Antibody edits against the PWWP domain of PWWP domain-containing protein 3

A tryptophan from the motif that gives PWWP domains their name marked the site on this target, the PWWP domain of Schizosaccharomyces pombe PWWP domain-containing protein 3. The binder was an antibody Fv. All structures and binding effects here were computed, not measured.

Target sequence: NGEYVLAKMSSFPWWPARVASQKSIPTEVRERLKRNFRMDNGIFVQFLPSRDYAIISSSNVLPLTVD

Starting design: VH: QVQLVQSGAEVKKPGASVKVSCKASGYTSTNYFINWMRQAPGQGLEWMGWIFVPVGYPTYADKFQGRVTFTLDTSISTAYMELSRLRSDDTAVYYCARTLEETPPYFDYWGQGTLVTVSS VL: DVVMTQSPLSLPVTLGQPASISCRSSQSLLSIIGENLLHWYLQKPGQSPQLLIYLASNRYSGVPDRFSGSGSGTDFTLKISRVEAEDVGVYYCMQGMFPPLTFGQGTKLEIK

Numbering is sequential along each chain, and residues without a heavy-chain or light-chain label are the target's. Initially, the heavy chain covered Trp15, Tyr4, Pro49 and Leu64, while the first light-chain loop met Asp52 and a nearby helix.

The first step, heavy-chain valine 55 to tryptophan with heavy-chain leucine 100 to phenylalanine, was predicted to be neutral and was not kept. The tryptophan retained the valine's contacts with Leu64 and Thr65, added Tyr4 and Val66, and hydrogen-bonded to the Leu64 backbone. Heavy-chain Tyr57 lost Leu64, perhaps offsetting this. The phenylalanine, like the leucine, only grazed Pro49.

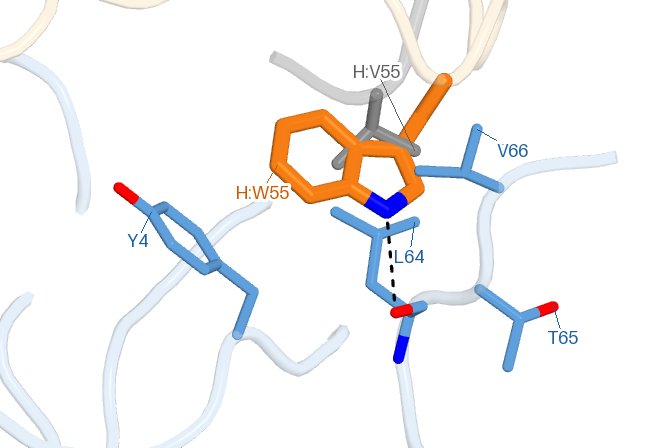
Heavy-chain valine 55 to tryptophan is shown with the old side chain gray, the new one orange, and target Tyr4, Leu64, Thr65 and Val66 blue. The close-ups each come from a single predicted structure, whose polar contacts are dashed; the description keeps to bonds found in a majority of the models.

With light-chain serine 31 to asparagine and light-chain glutamate 35 to tyrosine, the design was predicted to bind more weakly. The serine had rested against Asp52, and the glutamate had formed a salt bridge with Arg51. Losing that charge pair may have mattered, but no reliable pose emerged to check.

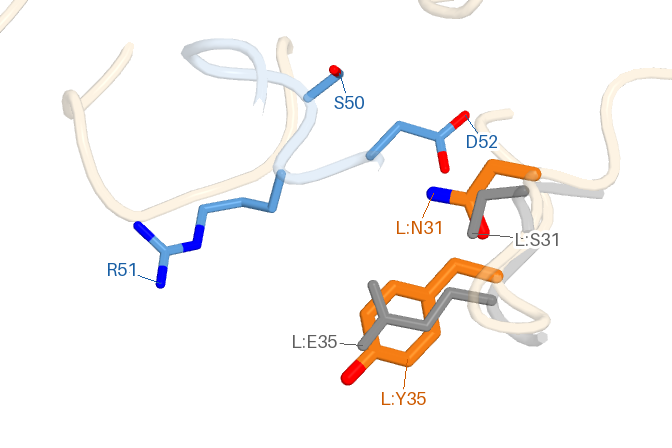
Light-chain serine 31 to asparagine and glutamate 35 to tyrosine are shown with Ser50, Arg51 and Asp52.

Heavy-chain tryptophan 50 to alanine with heavy-chain valine 55 to aspartate was predicted to be strongly deleterious. The tryptophan had covered Trp15 and Pro49, and the valine Leu64 and Thr65. The new pose was uncertain, but removing a large ring and adding a charge plausibly suited this mostly nonpolar surface poorly.

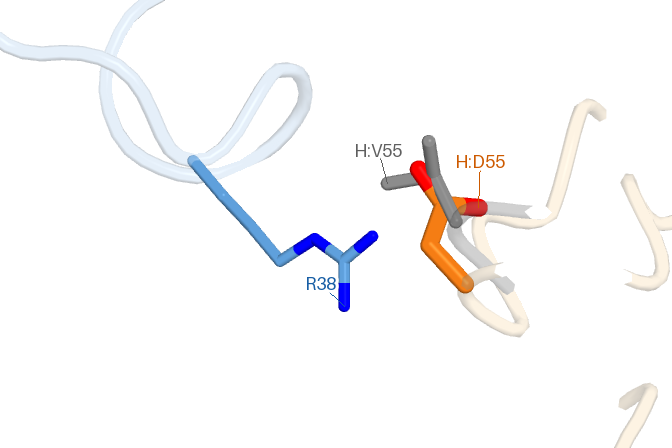
Heavy-chain valine 55 to aspartate is shown with Arg38, the old binder overlaid on the new pose.

Heavy-chain proline 104 to tyrosine and light-chain leucine 30 to valine gave a design predicted to bind far more tightly, which became the running best. Where the proline had only brushed Arg51, the tyrosine lay along Ser50, Arg51 and Asp52 and hydrogen-bonded to Asp52. Heavy-chain Glu102 also gained bonds to Arg18 and Arg51. Neither residue at light-chain position 30 made steady contact, so the tyrosine's reach and polar tip offered a plausible explanation, although the edits were never separated.

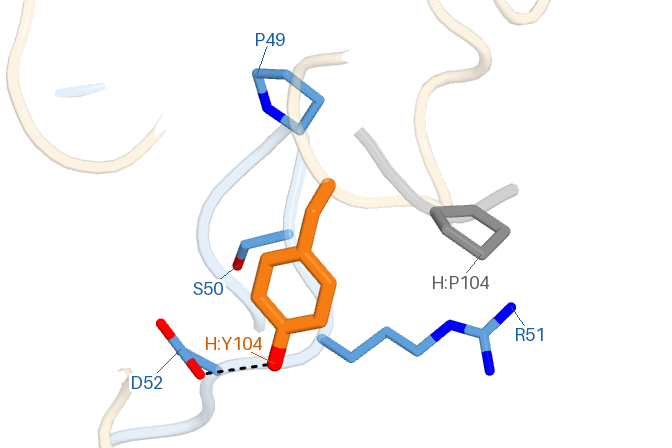
Heavy-chain proline 104 to tyrosine is shown with Pro49, Ser50, Arg51 and Asp52.

The next step, heavy-chain glutamate 101 to lysine with heavy-chain tyrosine 104 to arginine, was predicted to be deleterious. The glutamate had bonded to Tyr4 and Arg18, whereas the lysine held nothing steadily. The new arginine merely skimmed Pro49 and Arg51, and the pose shifted. Positive charges probably fitted badly near Arg18 and Arg51.

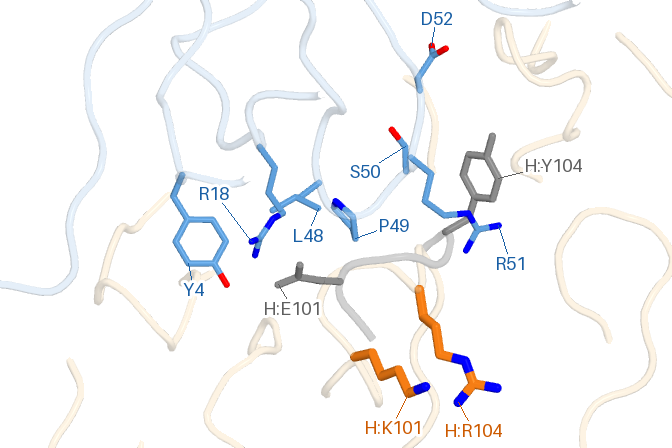
Heavy-chain glutamate 101 to lysine and tyrosine 104 to arginine are shown with Tyr4, Arg18, Arg51 and Asp52.

Much weaker binding was predicted for heavy-chain proline 54 to tryptophan with light-chain isoleucine 33 to lysine. In the running best, the proline sat against Tyr4 and the isoleucine lightly touched Arg32, Arg51 and Asp52. Without a dependable new pose, excess bulk and charge repulsion remained guesses.

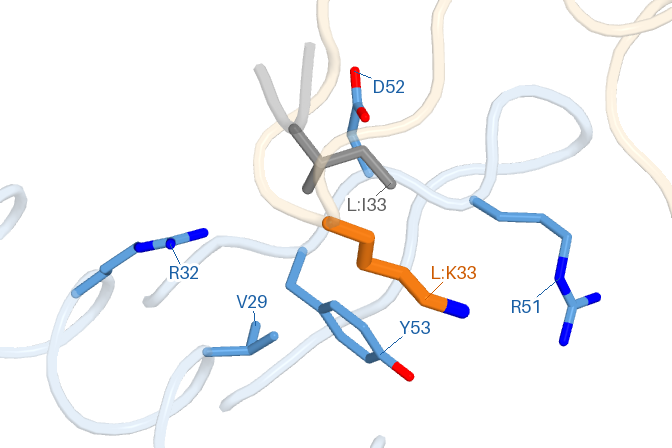
Light-chain isoleucine 33 to lysine is shown with Arg32, Arg51 and Asp52.

Heavy-chain phenylalanine 52 to tryptophan with light-chain isoleucine 33 to leucine was predicted, with some doubt, to be deleterious. The tryptophan added Pro16 to the phenylalanine's Tyr4, Leu48 and Leu64, and the new leucine settled against Val29 and Asp52. However, heavy-chain Val55 and heavy-chain Tyr57 both lost Leu64, suggesting that the larger ring displaced its neighbours.

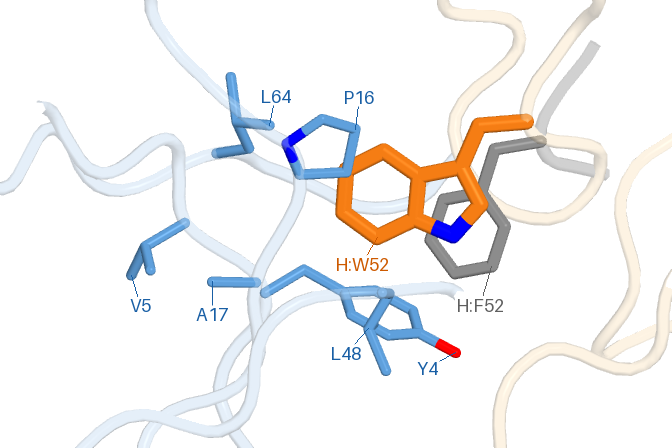
Heavy-chain phenylalanine 52 to tryptophan is shown with Tyr4, Pro16, Leu48 and Leu64.

Heavy-chain glycine 56 to arginine and light-chain isoleucine 33 to methionine were together predicted to be slightly beneficial, and both were carried forward. The arginine, like the glycine, hardly reached Val66. The flexible methionine replaced glancing contacts with packing against Val29, Asp52 and Tyr53 and a backbone hydrogen bond to Asp52. Light-chain Ser31 and light-chain Ile32 also gained hydrogen bonds to Asp52, so the loop may have been better seated.

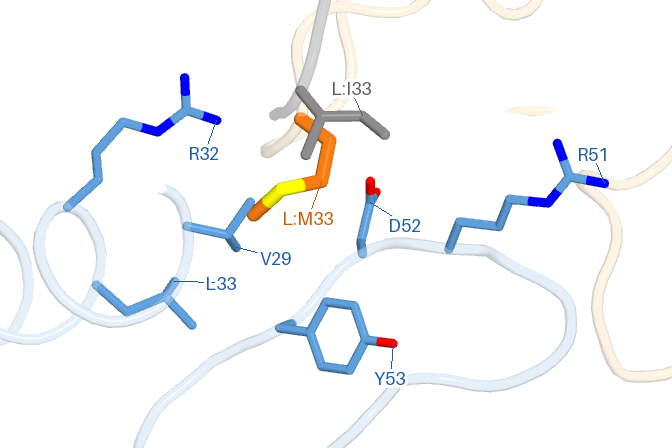
Light-chain isoleucine 33 to methionine is shown with Val29, Asp52 and Tyr53.

The prediction was neutral for heavy-chain proline 54 to valine with light-chain phenylalanine 98 to tyrosine, leaving the running best unchanged. The valine kept the contact with Tyr4 and added Val66, while the new tyrosine lost the phenylalanine's hold on Phe12. Gain and loss may have cancelled.

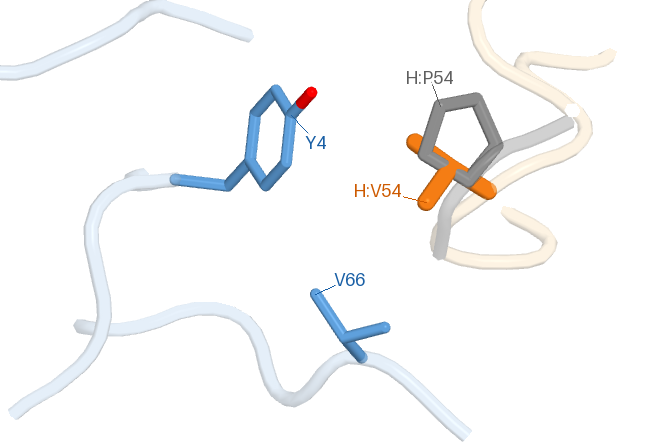
Heavy-chain proline 54 to valine is shown with Tyr4 and Val66.

A step combining heavy-chain asparagine 31 to glycine, heavy-chain arginine 56 to glycine, light-chain methionine 33 to threonine and light-chain glutamate 35 to asparagine was predicted to weaken binding. The threonine hydrogen-bonded to Asp52 but lacked the methionine's reach to Val29 and Tyr53, a possible cause. The other edited positions made little or no contact in either design.

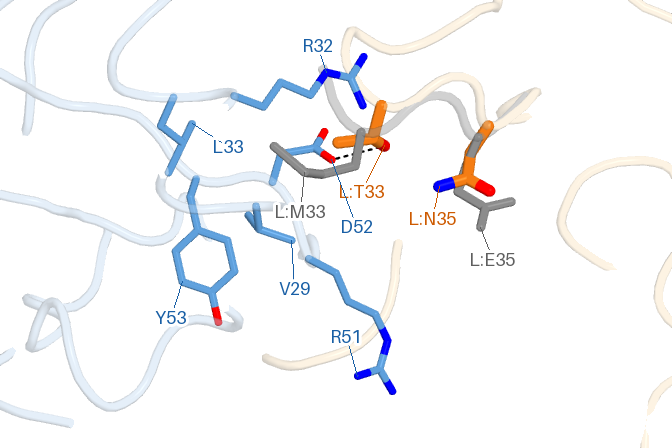
Light-chain methionine 33 to threonine and glutamate 35 to asparagine are shown with Val29, Arg51, Asp52 and Tyr53.

Heavy-chain proline 54 to tryptophan, heavy-chain glutamate 102 to alanine, heavy-chain proline 105 to methionine and light-chain isoleucine 32 to arginine were jointly predicted to be strongly deleterious. The old residues had contacted Tyr4, Arg51, Pro49 and Asp52, respectively. The variant could not be placed reliably, so its contacts offered no explanation.

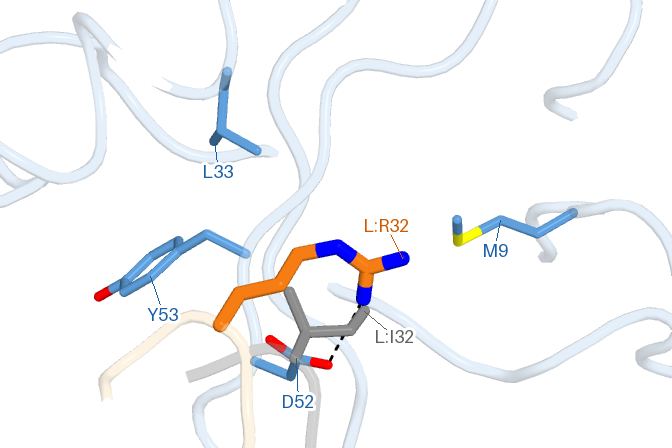
Light-chain isoleucine 32 to arginine is shown with target Met9, Leu33, Asp52 and Tyr53.

After heavy-chain threonine 30 to lysine and light-chain phenylalanine 98 to tyrosine, the design was predicted to bind more weakly. The threonine had made no steady contact, and the lysine hydrogen-bonded to the Asp67 backbone. But the tyrosine again lost Phe12, and heavy-chain Val55 left Thr65 and Val66. The lost packing may have outweighed the new bond.

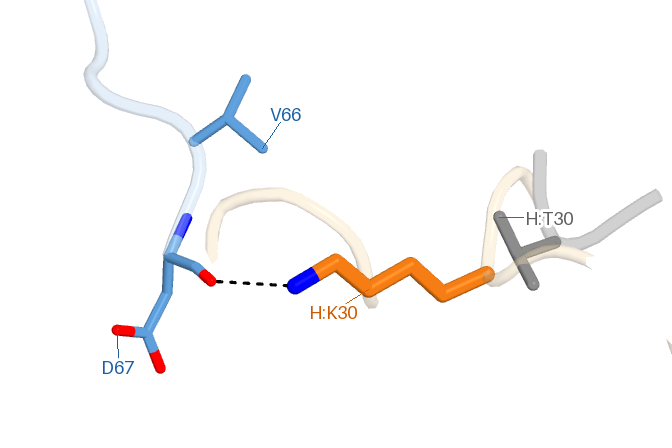
Heavy-chain threonine 30 to lysine is shown with Val66 and Asp67.

Light-chain serine 31 to threonine with light-chain phenylalanine 98 to tyrosine was predicted to be deleterious. This time the tyrosine stayed against Phe12. The threonine touched Asp52 without the serine's hydrogen bond, and light-chain Ile32 lost its backbone bond there, suggesting a looser grip on Asp52 in this combination.

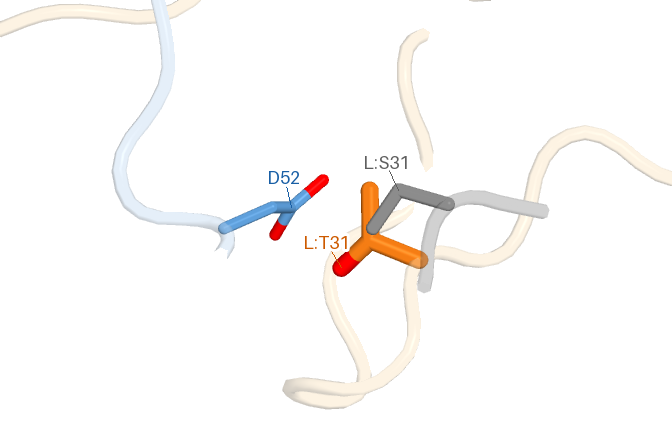
Light-chain serine 31 to threonine is shown with Asp52.

For light-chain serine 31 to histidine with light-chain isoleucine 32 to arginine, weaker binding was predicted. The histidine preserved the hydrogen bond to Asp52. The arginine gave up the isoleucine's contacts with Asp52 and sat near the target's Arg32, where like charges probably repelled. Heavy-chain Tyr104 also lost Asp52.

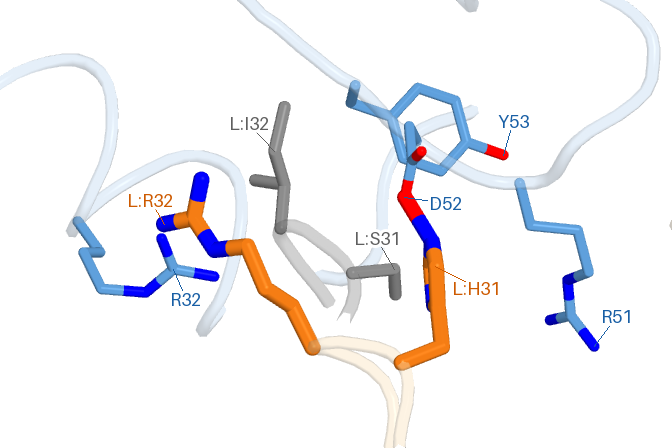
Light-chain serine 31 to histidine and isoleucine 32 to arginine are shown with target Arg32, Arg51, Asp52 and Tyr53.

Heavy-chain asparagine 31 to histidine, heavy-chain proline 54 to valine, heavy-chain proline 105 to glycine and light-chain serine 31 to threonine were together predicted to be beneficial, and all were kept. The histidine packed against and hydrogen-bonded to Tyr4, which the asparagine had only brushed. The valine retained Tyr4 and made a backbone hydrogen bond with Asp67. The glycine largely released Pro49, but heavy-chain Tyr104 gained a backbone bond to it. The threonine again traded a hydrogen bond to Asp52 for packing. Removing the prolines may have let the loops adjust, though no edit was isolated.

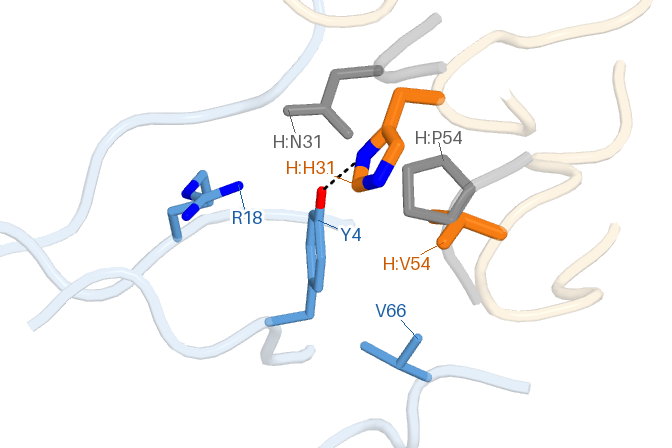
Heavy-chain proline 54 to valine and asparagine 31 to histidine are shown with Tyr4, Arg18 and Val66.

That design was the overall best, predicted to bind far more tightly than the start, with a confidently modelled interface. It carried heavy-chain His31, Val54, Arg56, Tyr104 and Gly105, and light-chain Val30, Thr31 and Met33.

Final design: VH: QVQLVQSGAEVKKPGASVKVSCKASGYTSTHYFINWMRQAPGQGLEWMGWIFVVVRYPTYADKFQGRVTFTLDTSISTAYMELSRLRSDDTAVYYCARTLEETYGYFDYWGQGTLVTVSS VL: DVVMTQSPLSLPVTLGQPASISCRSSQSLVTIMGENLLHWYLQKPGQSPQLLIYLASNRYSGVPDRFSGSGSGTDFTLKISRVEAEDVGVYYCMQGMFPPLTFGQGTKLEIK

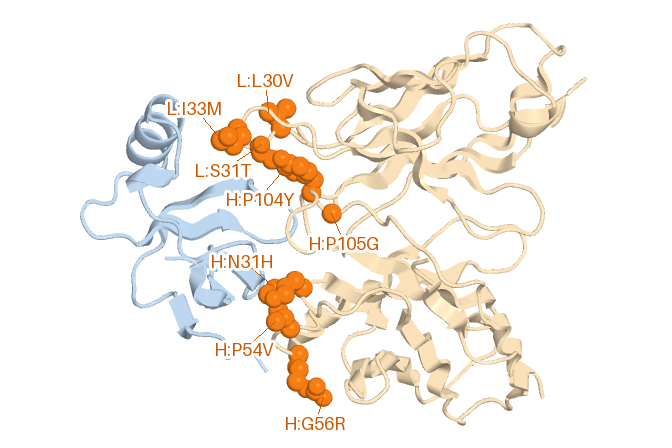
The whole final complex is shown with the target pale blue, the binder pale orange and the changed side chains as orange spheres.

Overall, the predictions favored aromatic residues at heavy-chain positions 33, 50 and 52 over the nonpolar patch of Trp15, Pro16, Leu48 and Pro49, with light-chain Phe98 against Phe12. Around Tyr4 they favored histidine at heavy-chain position 31 and a compact residue at heavy-chain position 54. Arg18 and Arg51 were best met by glutamates at heavy-chain positions 101 and 102, alongside heavy-chain Tyr104. Near Val29 and Tyr53, the preferred side chains were hydrophobic, as in light-chain Ile32 and light-chain Met33.

The predictions disfavored designs with positive charges near Arg18, Arg32 or Arg51, tryptophan at heavy-chain position 54, or loss of heavy-chain Trp50. Because every step combined edits, each of these preferences remained an inference.